# Side-chain preferences at a nanobody interface with a MarR family regulator

The target was a MarR family transcriptional regulator from *Haloferax*, possibly a single domain of it: MTPEQGGHTPLSPRAKQAFEHLQPIIDEYESGMPVTDARQQLQSADQDPDAVDELLNKGYLYEVEGRVYVT

The starting binder was a nanobody (VHH): QVQLQESGGGLVQPGGSLRLSCAASGFTFSDHFMSWVRQAPGEGREWVSVINLGNGRAVYVDSVKGRFTIARDNVKNTLYLLMDSLKSDDTAVYYCAKYSNNRIRPESAYWGQGTQVTVSS

The two are predicted to dock like this:
Amino acid sequence: MTPEQGGHTPLSPRAKQAFEHLQPIIDEYESGMPVTDARQQLQSADQDPDAVDELLNKGYLYEVEGRVYVT
Amino acid sequence: QVQLQESGGGLVQPGGSLRLSCAASGFTFSDHFMSWVRQAPGEGREWVSVINLGNGRAVYVDSVKGRFTIARDNVKNTLYLLMDSLKSDDTAVYYCAKYSNNRIRPESAYWGQGTQVTVSS
Repeated sequence: MTPEQGGHTPLSPRAKQAFEHLQPIIDEYESGMPVTDARQQLQSADQDPDAVDELLNKGYLYEVEGRVYVT
Repeated sequence: QVQLQESGGGLVQPGGSLRLSCAASGFTFSDHFMSWVRQAPGEGREWVSVINLGNGRAVYVDSVKGRFTIARDNVKNTLYLLMDSLKSDDTAVYYCAKYSNNRIRPESAYWGQGTQVTVSS
């Protein structure tokens, strides 16, 4: 999926919840958050770690060599 | 077809500056992520900076923060890398790369032919 205009494609309820949880944590990382840590954060919060994939596919996050950033 | 052509490399002394350019064609420039990636002799490729061409936001590998600036000109479809305070460790072939999605990986990139930067005391 091409990231065209992050935040325009609606998120499922689980992905919206995940983005709200992850965004402030990712914003505190100056060098991006490891994707494995992002998944573990969601799992620890009783959320779906696979929501990271929806966030990437819909352009709310992008990934550089194993680290995610807010688009 | 995607075409990327780097220029602006050369030989420079430590502490010097260079500006690299990447002329791009064959795609809608402002809708993509692009990067500069470098490869030192005998080494793998190392991403240097990634930019969202749509909003201009960029990230940098730690070793270049405060010294390098990635910039774009969406009218001229050109990506730049402004390099200041160059060190011998910056010696490499520098490539610009274009990505079709938000997973920034070497295997999914379109590459230019590269431009040599040599920092020699």

Residues are numbered sequentially along each chain, without an antibody numbering scheme. In the starting complex, the nanobody's CDR3 loop ran along the target strand spanning Leu61 to Val64, pairing with the backbone of Glu63 and reaching the helical residues Leu56 and Asn57. CDR1 touched target Tyr62, while CDR2 and the framework extended the site to Glu30, Ser31, Glu65, Tyr69 and Thr71. All structures and binding effects described here were computed and would need to be confirmed by experiment.

## CDR2 and the target's N-terminus

The first design carried G54F in CDR2 and was predicted to bind much more tightly than the start. Gly54 had made no persistent contact, whereas the phenylalanine ring lay against target Pro3 and Glu4. Binder Asn52 also met Pro3, and binder Asn102 gained a backbone hydrogen bond to target Met1. This added packing probably outweighed the new proximity of binder Asp31 to the similarly charged Glu4. The design became the current lead.

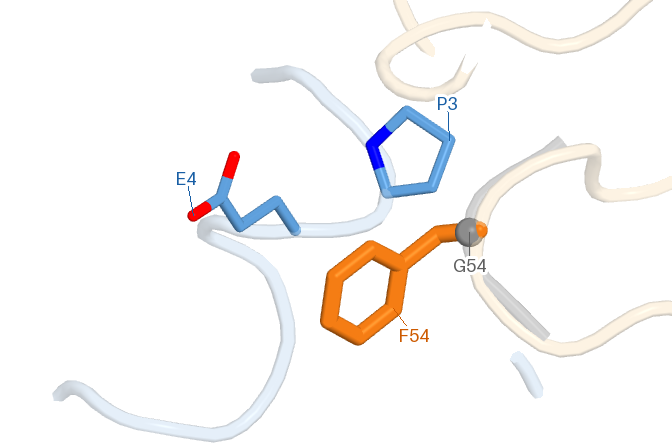
G54F beside target Pro3 and Glu4, with the old residue in gray, the new side chain in orange and target residues in blue. These views use one predicted model apiece and draw its polar contacts as dashes; a bond that most other predictions lack is treated as absent in the text.

## CDR3 between the N-terminus, helix and strand

Adding N102L was predicted to destabilize the complex severely. The asparagine side chain had hydrogen-bonded to the backbone of target Leu56 and Leu61 and rested on Tyr62. Leucine exchanged these interactions for packing against Met1, Pro3 and Gly59, apparently too little compensation, and binder Phe54 lost contact with Pro3.

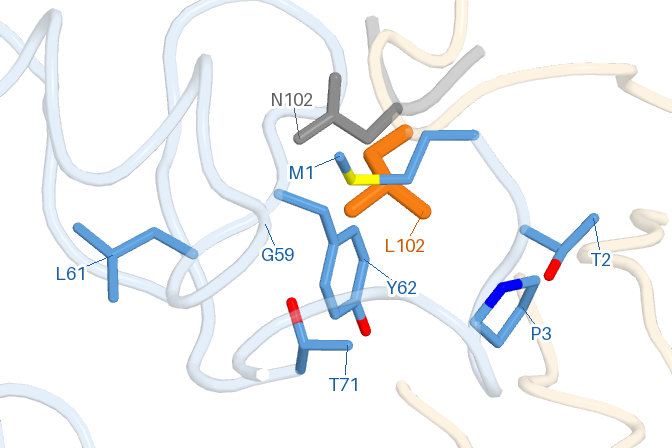
N102L among target Met1, Pro3, Gly59, Leu61 and Tyr62.

With N102Q, the nanobody was again predicted to bind much more weakly than the current lead. Glutamine stayed against target Tyr62 and touched Gly59, but its amide bonded to the backbone of Thr2 instead of Leu56 and Leu61. Binder Phe54 again left Pro3. The extra methylene probably carried the amide beyond the partners that asparagine fitted.

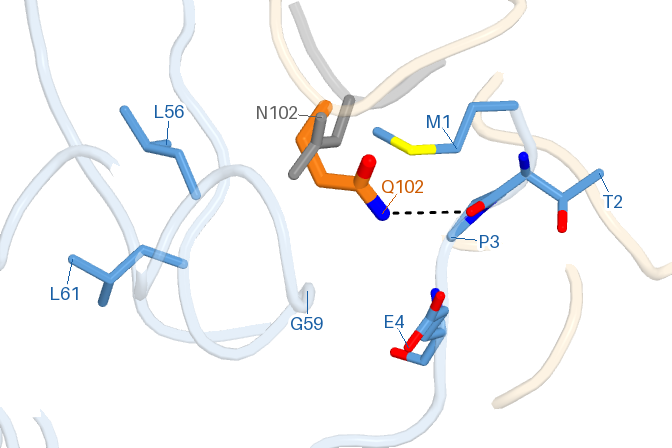
N102Q with target Thr2, Pro3, Leu56, Gly59 and Leu61.

The N102F mutation was predicted to stabilize the complex, and it joined G54F in the current lead. Phenylalanine also surrendered asparagine's side-chain hydrogen bonds, but it nestled among target Met1, Thr2, Pro3, Gly6, Gly59 and Tyr62 while keeping the backbone pairing with Glu63. A broad ring spanning the N-terminus and the strand seemed to repay the loss as leucine could not.

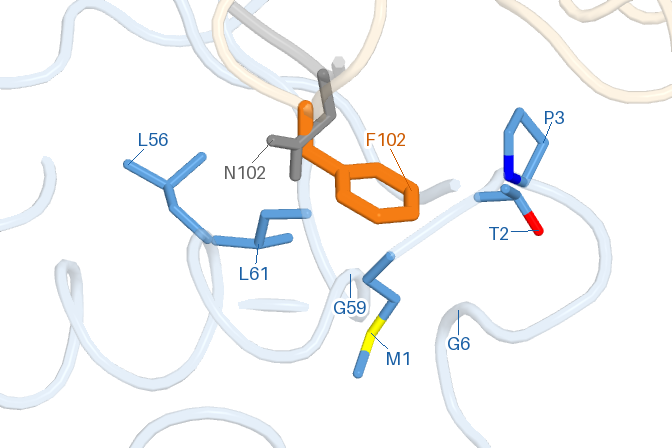
N102F among target Met1, Thr2, Pro3, Gly6 and Gly59.

At the neighbouring position, R103N was predicted to destabilize the complex greatly. Arginine had leaned on target Leu56 and hydrogen-bonded to Asn57. Asparagine may be too short to do both, although the variant could not be placed reliably enough to examine its contacts.

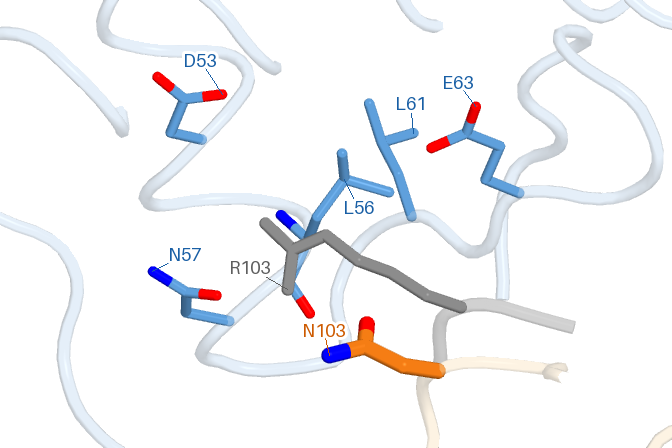
The R103N site near target Asp53, Leu56 and Asn57.

## Contacts across the CDR loops

A design combining F54V/R103K was predicted to bind far more weakly. Val54 lacked the ring's contacts with target Pro3 and Glu4, while Lys103 stayed against Leu56 but lost the hydrogen bond to Asn57. Binder Asp31 and Phe33 also disengaged from the N-terminus. Since both mutations removed interactions, their contributions could not be separated.

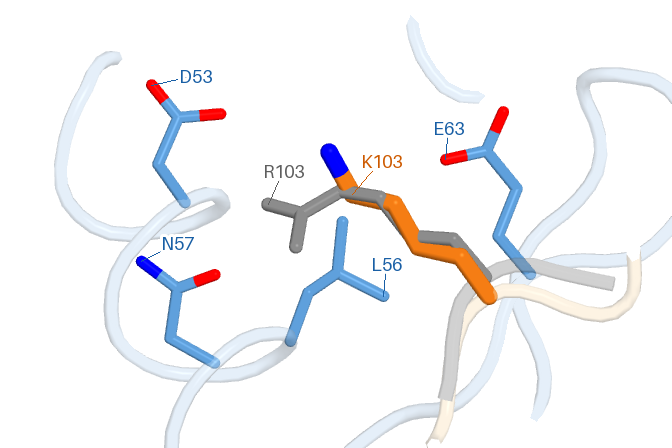
R103K beside target Asp53, Leu56, Asn57 and Glu63.

In CDR2, N55I was predicted to destabilize the complex. Both asparagine and isoleucine only grazed target Thr71, so the contacts offered no explanation.

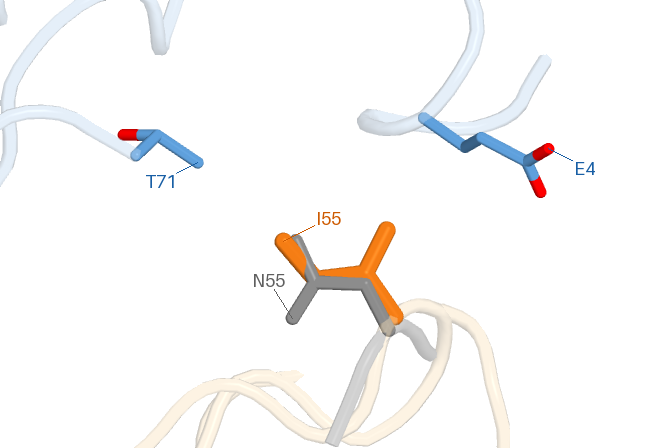
N55I with target Glu4 and Thr71.

N101G/F102Y left predicted binding essentially unchanged, and the current lead was retained. Position 101 brushed target Met1 before and after. Tyrosine reproduced phenylalanine's packing and added hydrogen bonds to the backbone of target Thr2 and Gly6, while binder Phe54 lost contact with Pro3. The site appeared to accept either ring, with the new bonds perhaps offset by the cost of burying a hydroxyl.

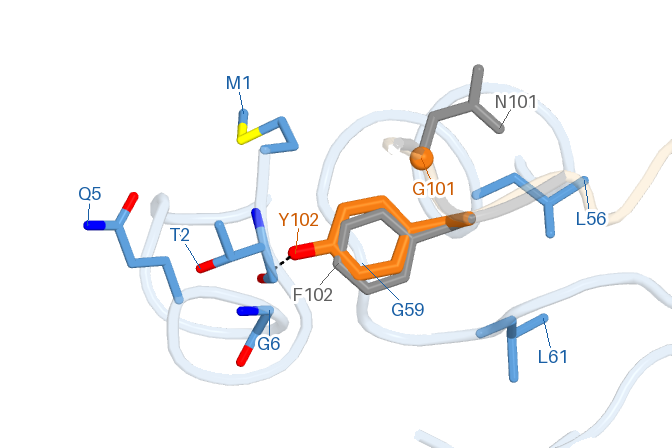
N101G/F102Y near target Met1, Thr2, Gly6 and Gly59.

The F54D/R57H design was predicted to bind more weakly. Asp54 replaced aromatic packing with a negative charge near target Glu4, a probable source of repulsion. His57 lost arginine's hydrogen bond to the backbone of target Thr71 and merely skimmed Tyr62. CDR1 also lost its N-terminal contacts. Either mutation, or both, could have been responsible.

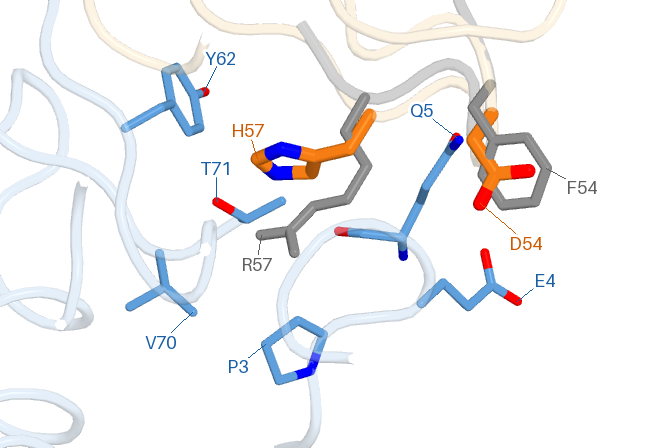
F54D/R57H with target Pro3, Glu4, Tyr62 and Thr71.

For F33D in CDR1, the prediction was a strongly destabilized complex. Phe33 had lain against target Pro3 and Tyr62, largely nonpolar surfaces that would offer a carboxylate little in return for shedding water. This reading rests on the old contacts, because the variant's binding geometry remained uncertain.

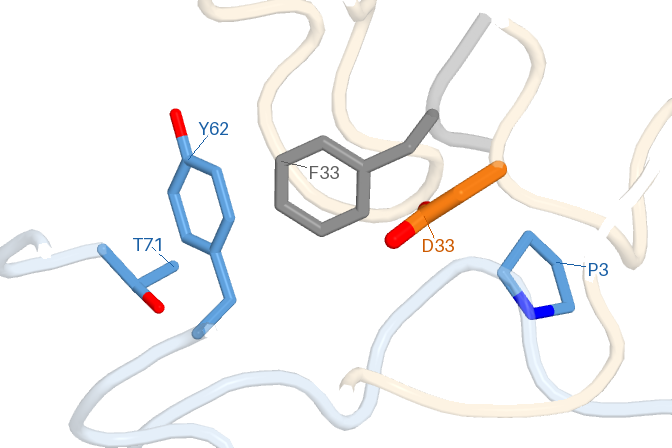
The F33D site beside target Pro3, Tyr62 and Thr71.

## The surface around target Pro3 and Tyr62

Introducing F102G gave a design predicted to bind much more weakly. Glycine kept the backbone bond to target Glu63 and added another to Leu56, but all the ring's packing vanished, and binder Phe33 and Asn52 lost Pro3. New contacts elsewhere, from binder Val50 and Val59 to Tyr62 and from Asn101 to Asn57, apparently did not make up the difference.

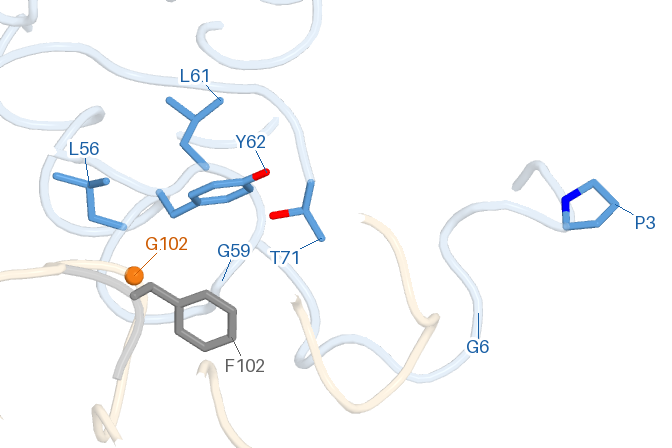
F102G among target Pro3, Gly6, Leu56, Gly59 and Tyr62.

F102P was likewise predicted to destabilize the complex substantially. Proline retained backbone pairing with target Glu63 but packed against Tyr62 alone. Binder Phe54 lost Pro3, and binder Arg105 lost its salt bridge to Glu63. The small, rigid ring probably underfilled the site and may have altered the loop.

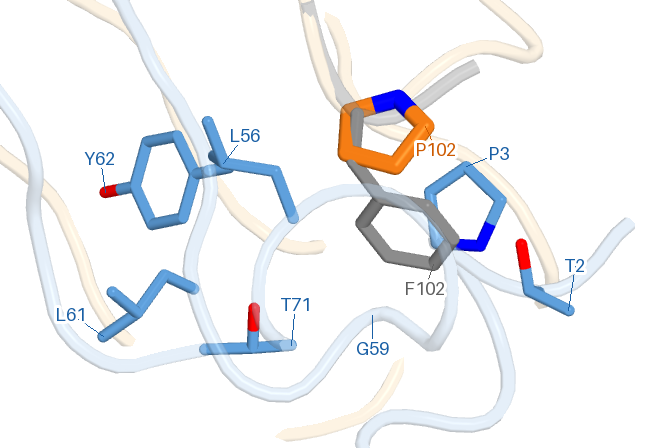
F102P with target Thr2, Pro3, Gly59 and Tyr62.

The nanobody bearing F33V was predicted to bind far more weakly than the current lead. Valine held neither target Pro3 nor Tyr62, and binder Asn52 also lost Pro3. Among other rearrangements, binder Val50 switched from target Val64 to Tyr62. Taken with F33D, this suggested that position 33 needed reach as well as nonpolar character.

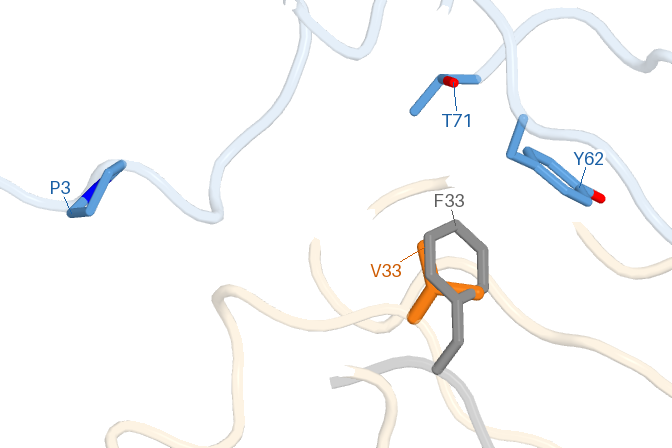
F33V beside target Pro3, Tyr62 and Thr71.

## Along the target's helix, strand and adjoining loops

R103S was predicted to destabilize the complex markedly. Serine gave up arginine's contacts with target Leu56 and Asn57 and scarcely reached Glu63. As with asparagine, a short polar side chain seemed unable to span the distance to the helix.

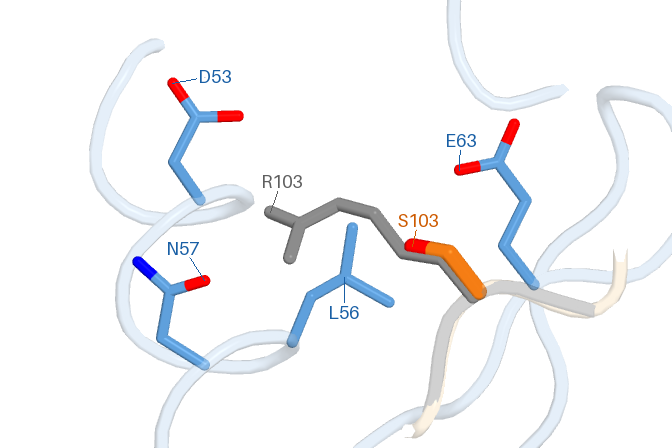
R103S near target Asp53, Leu56, Asn57 and Glu63.

The N101G/P106L design was predicted to bind more tightly, and both mutations entered the current lead. Pro106 had lacked a lasting contact, whereas Leu106 rested against target Glu65 and hydrogen-bonded to it through its own backbone. Binder Ile104 also gained packing with Tyr62, while position 101 still only brushed Met1. Replacing proline frees a backbone NH, a plausible source of the gain, but P106L was never assessed alone.

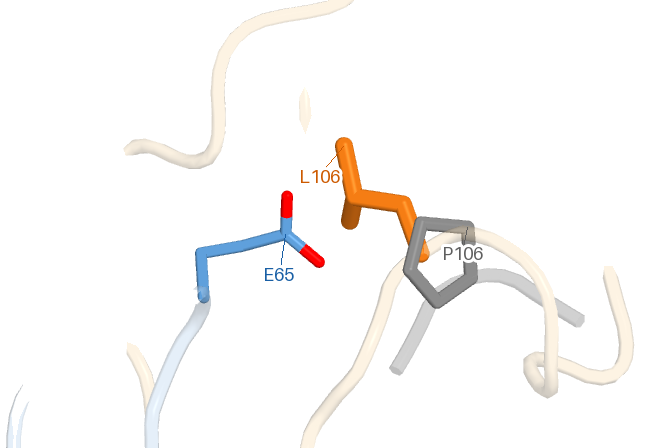
P106L beside target Glu65.

On this background, I104R was predicted to destabilize the complex severely. Isoleucine had covered target Tyr62, Glu63 and Val64, with its backbone paired to Glu63 and Glu65. A branched hydrophobic residue suits such strand pairing, and a long charged one might disrupt it, but no dependable arrangement emerged for the variant.

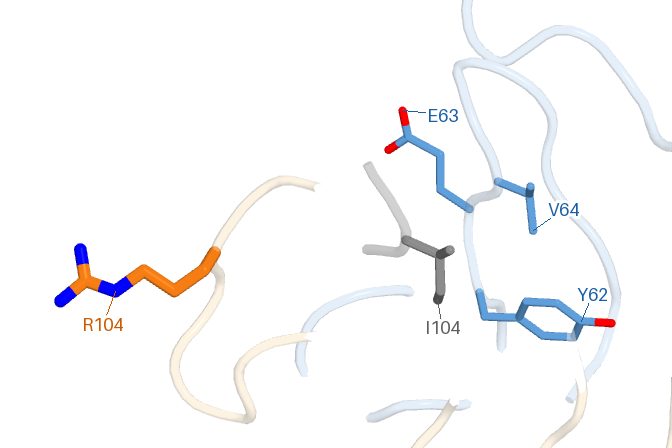
I104R superimposed on the earlier design's pose, with target Tyr62, Glu63 and Val64.

With F54Y/L106F, the nanobody was predicted to bind more weakly. Tyr54 lay against target Gln5, Gly6 and Thr71 instead of Pro3 and Glu4. Binder Asn52 gained a hydrogen bond to the backbone of target Val70, but CDR1 lost its N-terminal contacts. Phe106 kept only a glancing contact with Glu65, without the hydrogen bond. Both sites changed, so neither mutation could be singled out.

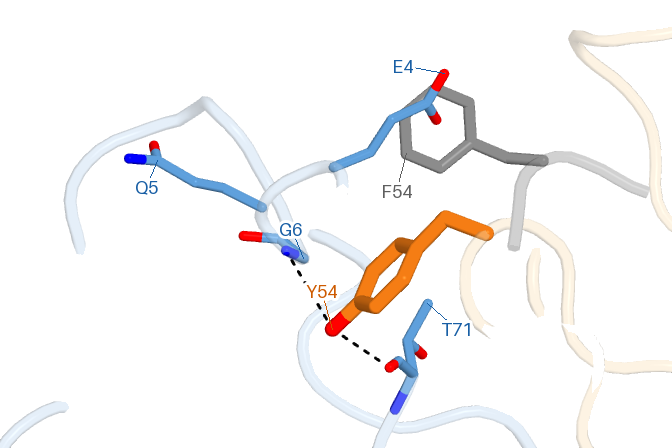
F54Y near target Glu4, Gln5, Gly6 and Thr71, with the old binder superimposed on the new pose.

## The assembled interface

The best design overall carried G54F/N101G/N102F/P106L and was predicted to bind much more tightly than the start: QVQLQESGGGLVQPGGSLRLSCAASGFTFSDHFMSWVRQAPGEGREWVSVINLFNGRAVYVDSVKGRFTIARDNVKNTLYLLMDSLKSDDTAVYYCAKYSGFRIRLESAYWGQGTQVTVSS

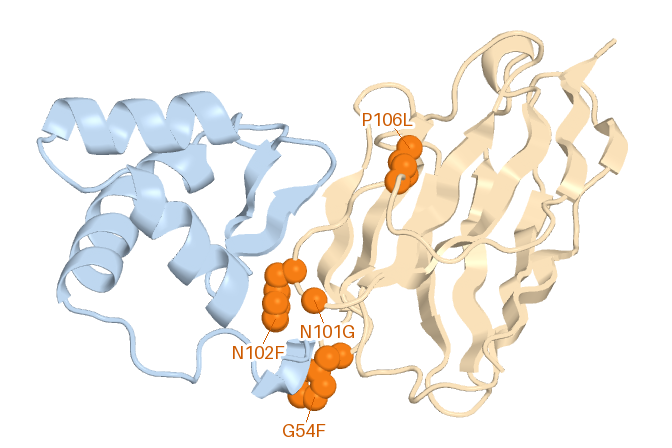
The whole final complex, with the target in pale blue, the binder in pale orange and the side chains that differ from the start as orange spheres.

The predictions favored aromatic rings at binder positions 33, 54 and 102, gathered around target Pro3, with Phe33 and Phe102 also touching Tyr62. Phenylalanine suited all three, and tyrosine appeared acceptable at 102. Along the strand and adjoining loop, they favored CDR3 backbone pairing, hydrophobic Ile104 and, in company with Gly101, Leu106 against target Glu65. Position 103 was best served by arginine, which in the final model reached target Leu56 and Asn57 and formed a salt bridge with Asp53. Binder Arg105 paired with target Glu63, although its contribution was not tested.

The predictions argued against small or acidic replacements for the rings, leucine or glutamine at 102, short polar residues at 103, and arginine at 104. Hydrophobicity alone appeared insufficient: the favored side chains also had the size and shape to reach their partners while preserving the pairing between CDR3 and the target strand.